Researcher: The target is a putative transcriptional regulator from Candidatus Nitrososphaera evergladensis, possibly just one domain of it. The binder is a nanobody, and both chains are numbered sequentially, without an antibody numbering scheme.

Target sequence: MSKKGFYEILKYIDSRGPLHYNDILRHAQGTKVVDSRGQVNIIVNGLTSLGLLDRAVSLDKPVRTSYSISKKGKLVLEFLMRLEKEA

Starting nanobody: QVQLVESGGGLVQAGGSLRLSCAVSGRTSSIYAVGWFRQAPGKEREFVATIVWNRDATLYADSVKGRFTISRDTAKNMVFLQMNSLKIEDTALYYCAVLVKRSNYIYEGESLYDYWGQGTQVTVSS

Predicted structure:
């Protein structure tokens, strides 16, 4: 899991969320934050399992998964942004 | 404003079953969804299951899928969590929560839920 990809995807979702998976994928690939679409899936699932993202599922078809930053995710992001400034 | 009271927790052996209840009162006409969350000692509170109030739509955490069933009785403003095949790792304080904001989504994120109960303890022993 890329350290930069983890941080950049979390930051993007914070700034533009809630986002569908395909929106996250397009952004990550377009900005070359990740090497492959498989890496985006690993990062998003990793962030969700750590409790940094909240997942939502659409009621209407087609079924879509949406992601927003969680309360814990905002705290972690604030720490990471602070570290970035000091580096 | 909405009030929630959980009940049905207790001590049960692994492999056993429990049924949790959540009584919802107050401005119940505003309910969009009711969810169950749980918190084990020293861990973050995690999503268990949710049900959309006016539709037959549910979502489960992967760790409980196939073992737990959420249901509701809208006439009595009750939500239930049938917990089967209980495991030691299911030991936690279980909370119900209400989301009042209408949407086209069913949500896992605890920060999105507006009102919370005080919780009911479930303890699974070996």
């Amino acid at each position: 899991m890329s350290k930069k990809g983890f941080y950049e995807i979390l930051k993007y979702i914070d700034s533009r969320g809630p986002l569908h998976y395909n929106d996250i994928l397009r952004h990550a690939q377009g900005t070359k934050v990740v090497d492959s679409r498989g890496q985006v899936n690993i990062i998003v699932n990793g962030l969700t399992s750590l409790g940094l993202l909240d997942r939502a599922v659409s009621l209407d078809k087609p079924v879509r998964t949406s992601y927003s930053i969680s309360k814990k995710g905002k705290l972690v992001l604030e720490f990471l942004m602070r570290l970035e400034k000091e580096a | 404003q909405v009030q929630l009271v959980e009940s049905g927790g207790g001590l049960v052996q692994a492999g056993g079953s429990l049924r949790l209840s959540c009584a919802v009162s107050g401005r119940t006409s505003s309910i969009y969804a009711v969810g169950w969350f749980r918190q084990a000692p020293g861990k973050e509170r995690e999503f268990v299951a949710t049900i959309v109030w006016n539709r037959d739509a549910t979502l489960y955490a992967d760790s409980v899928k196939g073992r737990f069933t959420i249901s509701r009785d809208t006439a009595k403003n009750m939500v239930f969590l049938q917990m089967n095949s209980l495991k030691i790792e299911d030991t936690a304080l279980y909370y119900c929560a209400v989301l009042v904001k209408r949407s086209n989504y069913i949500y896992e994120g605890e920060s999105l839920y507006d009102y919370w109960g005080q919780g009911t303890q479930v303890t699974v022993s070996s």

Which site are we looking at?

Modeller: A strand running from target D54 to S58, the loop residues L59 and D60 just beyond it, and neighbouring strands and helices. All structures and binding effects here are computed, and only experiments could confirm them.

Researcher: What does G109->S do in the binder's CDR3?

Modeller: It is predicted to be harmless, ranking about level with the start. Serine adds a small hydroxyl-bearing side chain, but neither version docks in a reliable position. The starting design remains the reference, the best so far, on which each mutant is built.

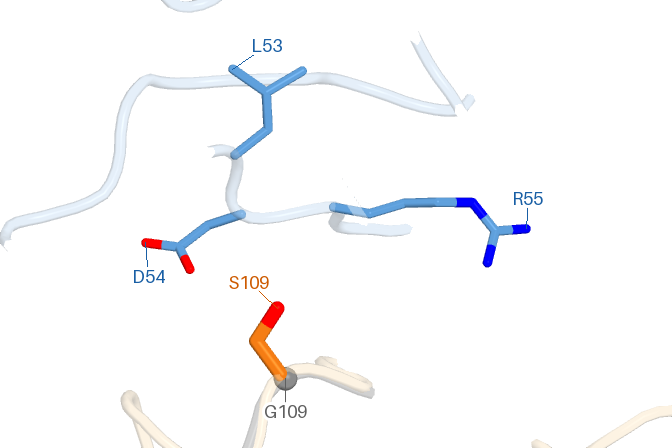
Binder G109->S near target L53, D54 and R55, with the old side chain gray, the new one orange and target residues blue. These views use one predicted model apiece and draw its polar contacts as dashes; some don't hold up in repeat predictions, and the text doesn't count them.

Researcher: And Y32->G in CDR1?

Modeller: Predicted binding is essentially unchanged. Removing the aromatic ring leaves the docking as uncertain as before, so the reference stays.

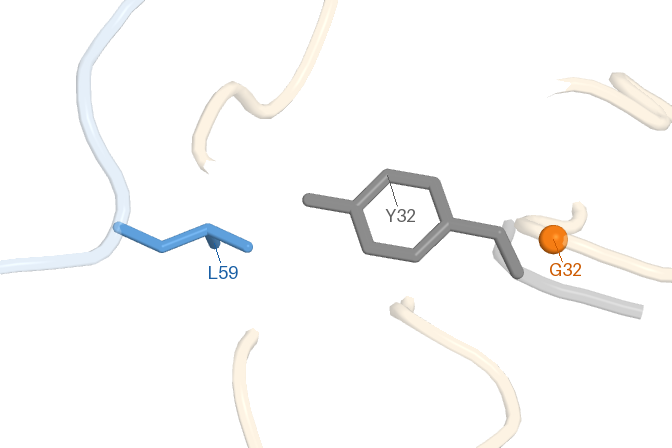
Binder Y32->G with target L59.

Researcher: What about S103->L, Y105->Q, G109->R and S111->T, all in CDR3?

Modeller: That mutant ranks lower and is dropped. It trades an aromatic ring for an amide and adds bulk and positive charge elsewhere. With no dependable pose before or after, no single change can be blamed.

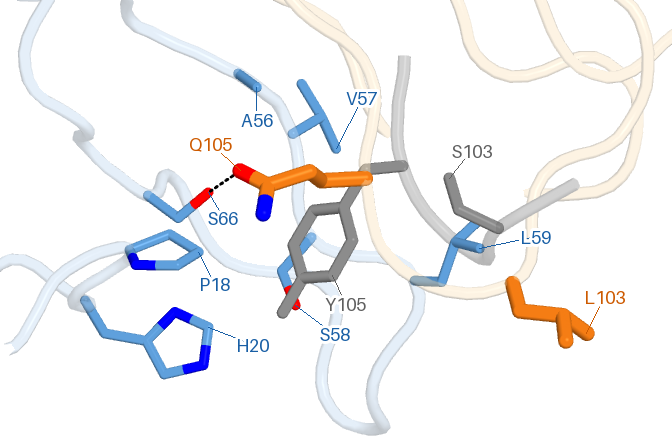
Binder Y105->Q and S103->L near target H20 and A56 to L59.

Researcher: How does G109->D fare in CDR3?

Modeller: Computed binding goes down, so glycine stays. Since serine is tolerated here, the negative charge or larger size may be the problem, but there is no settled interface to check that against.

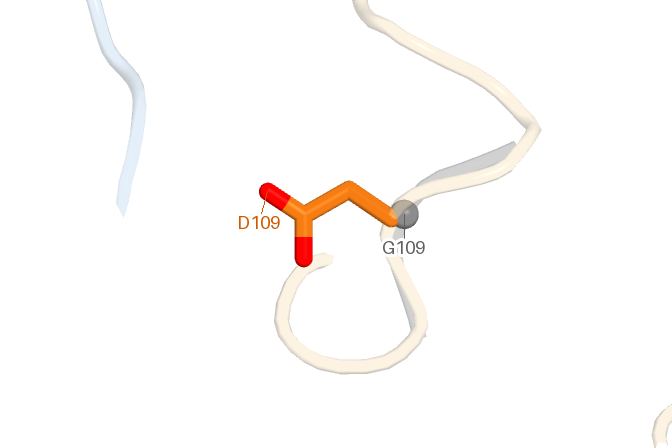
Close-up of binder G109->D.

Researcher: Suppose we pair L59->F in CDR2 with S111->F in CDR3?

Modeller: This is expected to be a weaker binder, and neither change is kept. The new aromatic rings offer more hydrophobic surface, yet the nanobody still finds no definite placement, leaving the decline unexplained.

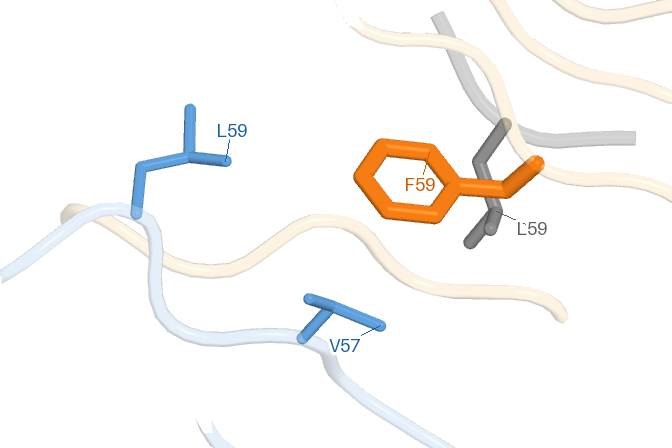
Binder L59->F beside target V57 and L59.

Researcher: What about Y32->H in CDR1 with I106->L in CDR3?

Modeller: Predicted binding is improved, and this becomes the reference. A credible pose now emerges. Binder L106 forms a backbone-to-backbone hydrogen bond with target V57, as paired strands do, and rests against target L59, a good partner for an aliphatic side chain. Binder H32 only grazes target L59. The changes arrive together, so neither can take the credit alone.

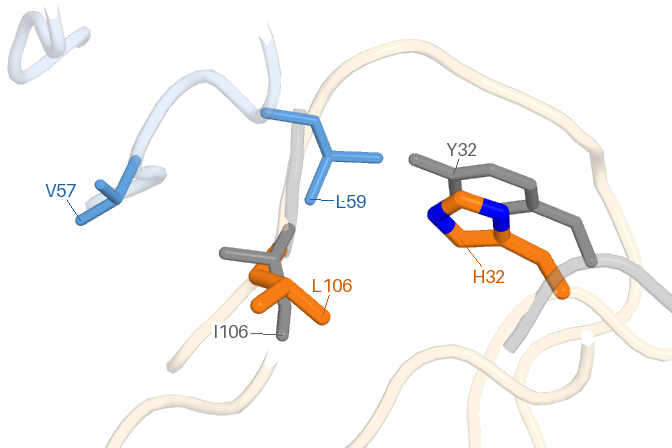
Binder I106->L and Y32->H with target V57 and L59.

Researcher: How about K101->R, L106->I, G109->S and L112->Y in CDR3?

Modeller: The combination is predicted to be harmful and is discarded. In the reference, binder L106 lies along the target strand, G109 brushes target D54 and R55, L112 brushes target D54, and K101 has no lasting contact. The mutant no longer docks reliably. Extra bulk near the strand could matter, but the changes can't be separated.

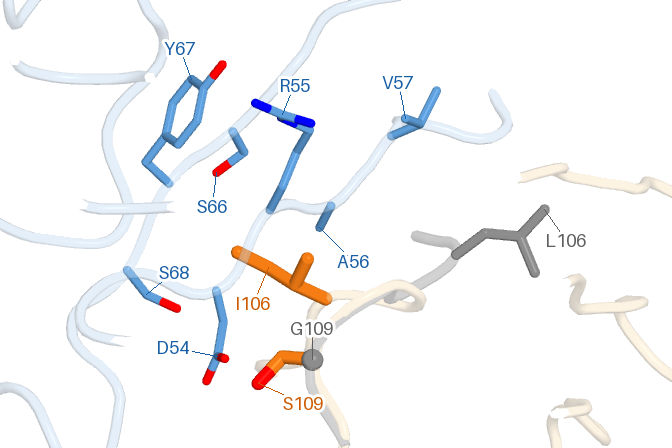
Binder L106->I and G109->S near target D54 to V57.

Researcher: What does N104->Y alone do in CDR3?

Modeller: It ranks lower, so asparagine stays. Binder N104 hydrogen-bonds backbone to backbone with target L59, and with tyrosine the pose becomes uncertain. Tyrosine has the same backbone groups, so its large ring presumably fits poorly beside the target loop.

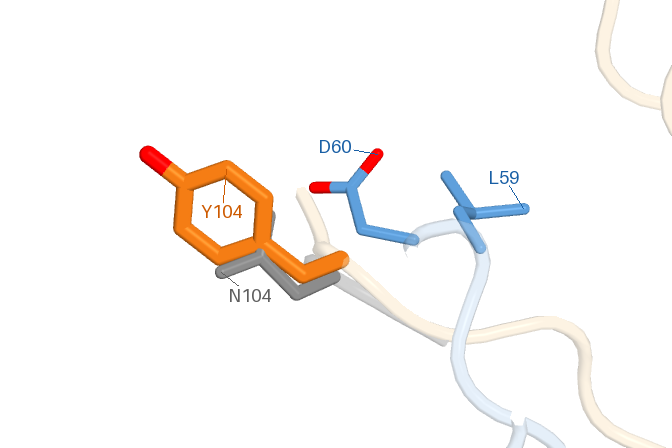
Binder N104->Y with target L59 and D60.

Researcher: And L59->Y in CDR2?

Modeller: Predicted binding is reduced, and leucine is retained. Binder L59 sits against target V57, one aliphatic side chain on another, whereas the tyrosine mutant has no trustworthy placement. A larger, rigid ring may not suit that spot, which would also fit the decline in the mutant carrying phenylalanine here.

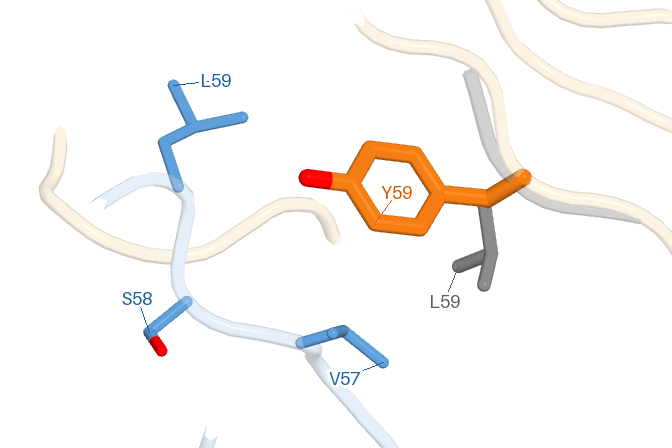
Binder L59->Y near target V57, S58 and L59.

Researcher: What happens with L106->F in CDR3?

Modeller: Computed binding falls, and the reference is unaltered. Leucine bonds through its backbone to target V57 and leans on target L59, but phenylalanine leaves the docking unresolved. Both are hydrophobic, so shape is the likelier issue: the ring may keep the backbones from lining up.

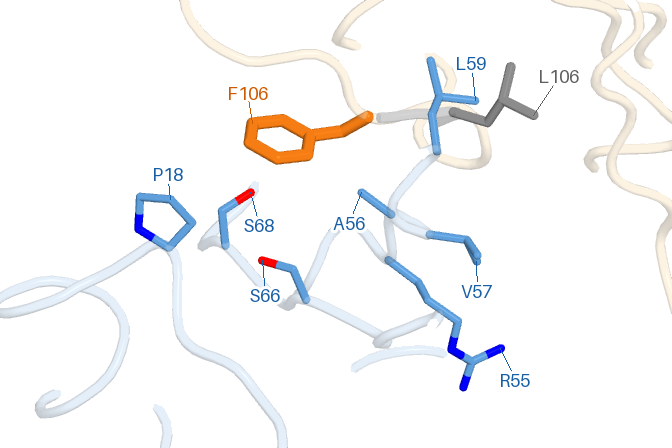
Binder L106->F near target A56, V57 and L59.

Researcher: What about A57->G in CDR2?

Modeller: That change is predicted to be helpful and is carried forward. Alanine and glycine both make only glancing contact with target L59, and binder Y105 actually loses its packing against target S66. The contacts don't explain the gain, though glycine may let CDR2 adopt a more comfortable backbone shape.

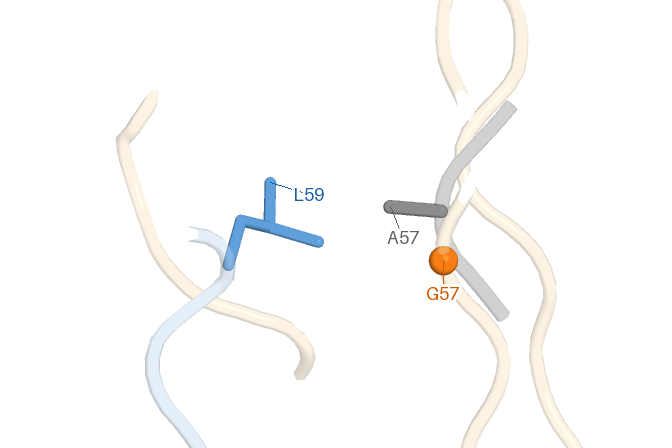
Binder A57->G with target L59.

Researcher: How do G57->P and L59->F in CDR2 fare alongside S103->G and N104->R in CDR3?

Modeller: The mutant ranks far lower and is set aside. In the reference, binder G57 and S103 skim target L59, and binder L59 packs against target V57. Binder N104 has its backbone bond to target L59, and also touches and hydrogen-bonds to target D60. No reliable pose survives. Arginine might seem a good partner for that aspartate, but any benefit is invisible in a mutant that also stiffens CDR2 and loosens CDR3.

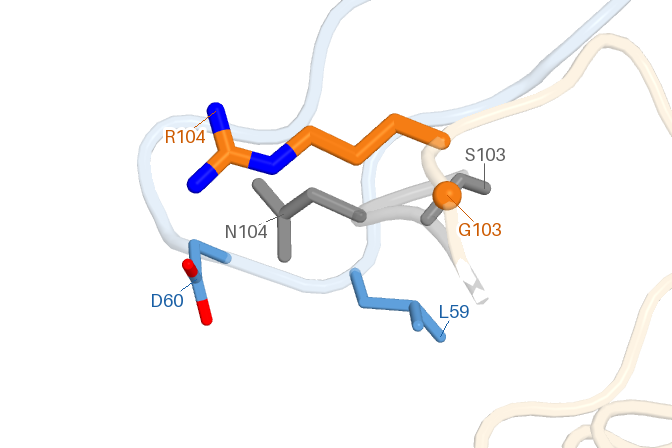
Binder N104->R and S103->G near target L59 and D60.

Researcher: And Y105->V with E108->M in CDR3?

Modeller: Predicted binding is sharply reduced, so both are dropped. Binder Y105 lies across target A56, V57 and S58. Binder E108 packs against target R55, pairs with its backbone and forms a salt bridge to it. Valine covers much less surface and methionine has no charge, so either could account for the nanobody losing its defined position.

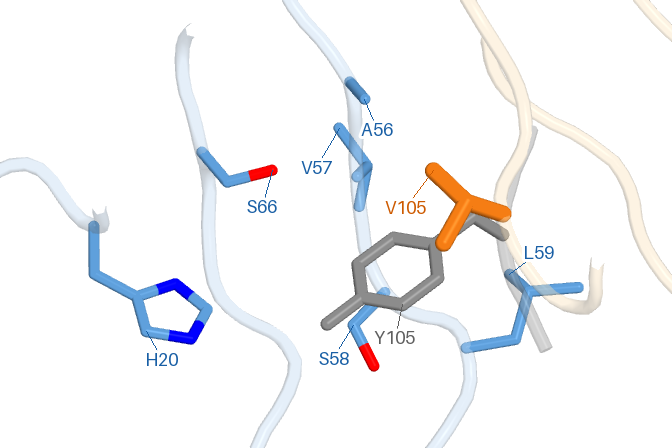
Binder Y105->V near target H20 and A56 to L59.

Researcher: What about G57->A in CDR2, plus L106->I, E108->P and L112->Y in CDR3?

Modeller: It is expected to be a much weaker binder and isn't kept. The docking becomes unreliable, where binder L106 and E108 had paired with target V57 and R55. Binder G57 had little contact and L112 none that persisted. Proline is a plausible culprit, lacking both the charge for the salt bridge and a backbone NH for strand pairing. It isn't isolated, though, and the mutant also undoes the favorable glycine.

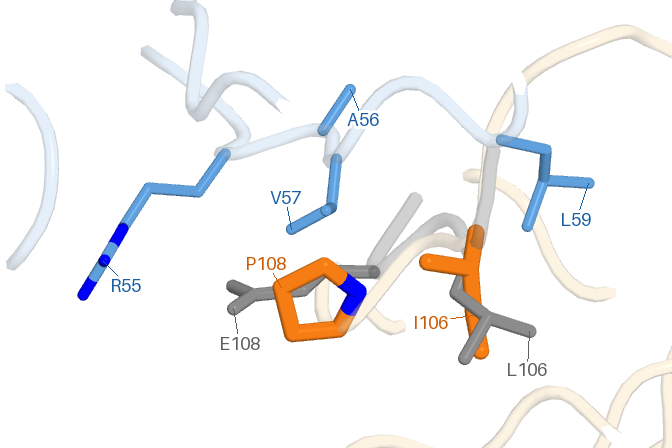
Binder L106->I and E108->P with target R55, A56, V57 and L59.

Researcher: What does S111->K do in CDR3?

Modeller: Computed binding goes up, making this the reference. Neither serine nor lysine holds a steady contact with the target here, but the interface shifts elsewhere. In the binder's framework, E44 now packs against target L75 and Y60 gains a backbone hydrogen bond to target R55. Binder E108 also comes close to the like-charged target D54. The lysine may help indirectly, perhaps by offsetting nearby negative charge.

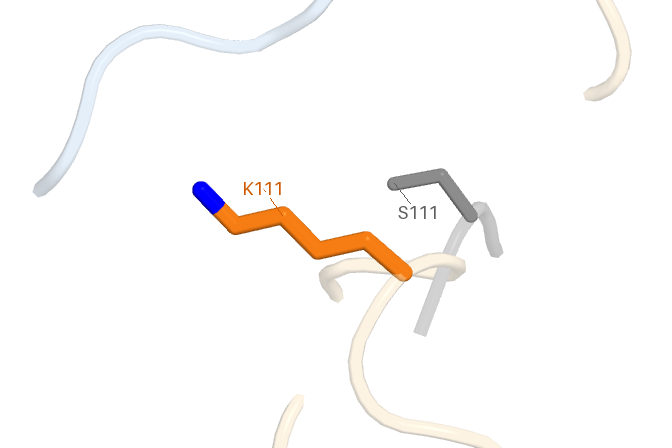
Close-up of binder S111->K.

Researcher: How about R55->F in CDR2 with Y105->F in CDR3?

Modeller: The pair is predicted to be very harmful, and the reference stands. Binder R55 packs against target L59 and forms a salt bridge with target D60, whereas F55 makes no lasting contact. Binder F105 still covers target A56, V57 and S58 and also reaches H20. Binder K111 gains a hydrogen bond to the backbone of target I69, but the framework contacts from binder E44 and Y60 vanish, as does binder E108's closeness to target D54. Losing the arginine looks the likelier cause, although neither change appears alone.

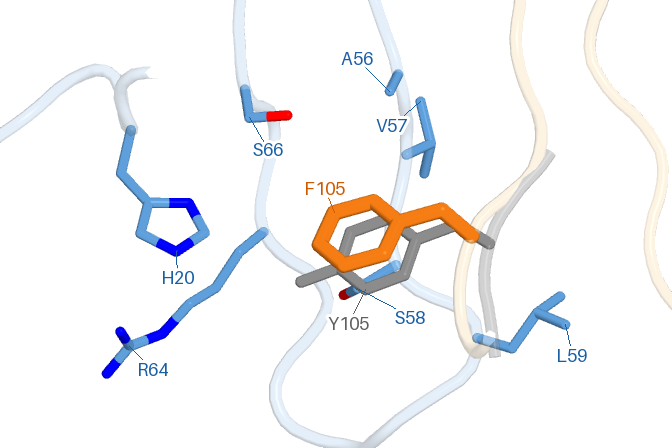
Binder Y105->F near target H20, A56, V57 and S58.

Researcher: What about A33->S in CDR1 with R102->K, L106->I and E108->D in CDR3?

Modeller: This mutant ranks higher, and all four changes enter the reference. Binder positions 33 and 102 have no steady target contact before or after. Binder I106 keeps the backbone bond to target V57 and now packs against V57 as well as target L59. Binder D108 is shorter than glutamate yet preserves its hydrogen bonds and salt bridge with target R55, still lying near target D54.

Elsewhere, binder L59 gains packing against target R55, and binder D62 trades a salt bridge with target R55 for a hydrogen bond to target S49. Closer packing may contribute, but the credit can't be divided. Isoleucine is the starting residue at 106, so leucine is evidently not essential to this pose.

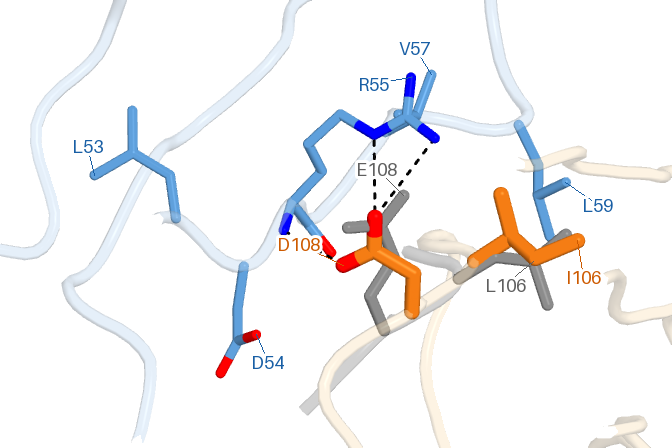
Binder E108->D and L106->I with target D54, R55, V57 and L59.

Researcher: And N54->R in CDR2 with V100->E in CDR3?

Modeller: Computed binding drops steeply, so neither is adopted. Neither position holds onto the target before or after. Even so, binder L59 and Y60 lose their contacts with target R55, and binder D62 loses its bond to target S49. The new charges may disturb the loops that support the interface, but the contacts don't show how.

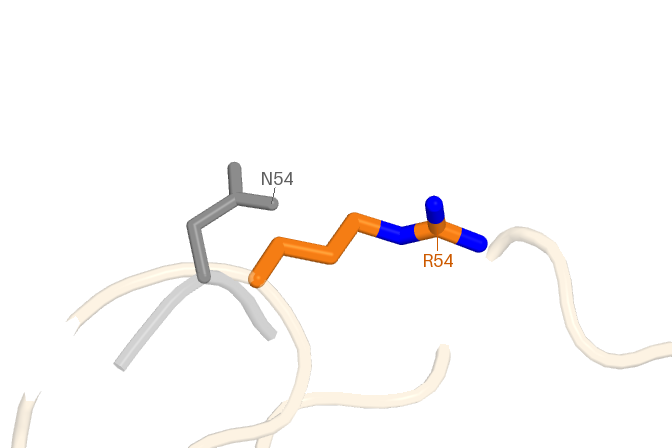
Close-up of binder N54->R.

Researcher: Which design is best overall?

Modeller: The reference carrying Y32->H, A33->S, A57->G, R102->K, E108->D and S111->K, with position 106 back at isoleucine. It ranks far higher than the start, and its predicted interface is confident.

Its sequence is: QVQLVESGGGLVQAGGSLRLSCAVSGRTSSIHSVGWFRQAPGKEREFVATIVWNRDGTLYADSVKGRFTISRDTAKNMVFLQMNSLKIEDTALYYCAVLVKKSNYIYDGEKLYDYWGQGTQVTVSS

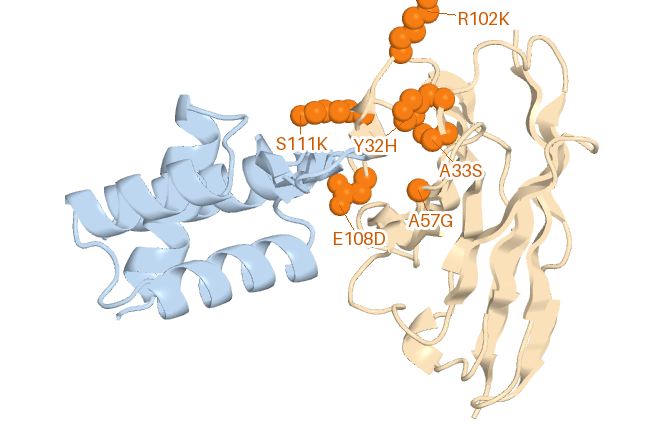
The whole final complex, with the target pale blue, the binder pale orange and side chains that differ from the start as orange spheres.

Researcher: So what does this target want from a binder?

Modeller: The predictions favor a CDR3 that runs along the target strand, with binder positions 104, 106 and 108 pairing backbone to backbone with target L59, V57 and R55. They favor a compact polar asparagine at 104, isoleucine or leucine at 106, and an acidic residue at 108 to meet target R55. Binder Y105 and Y107 supply aromatic cover, the first over target A56 to S58 and the second over target A56.

In CDR2, they favor arginine at binder 55 opposite target D60, glycine at 57, and aliphatic packing from binder V52 onto target L59 and from binder L59 onto target R55 and V57. At the edges, binder Y60, D62 and K111 add hydrogen bonds to target R55, S49 and the I69 backbone, respectively.

The predictions argue against aromatic rings at binder 59, 104 and 106. Less certainly, because these changes come in groups, they disfavor removing the charge at binder 55 or 108, shrinking 105, putting proline at 57 or 108, and adding charges at 54 and 100.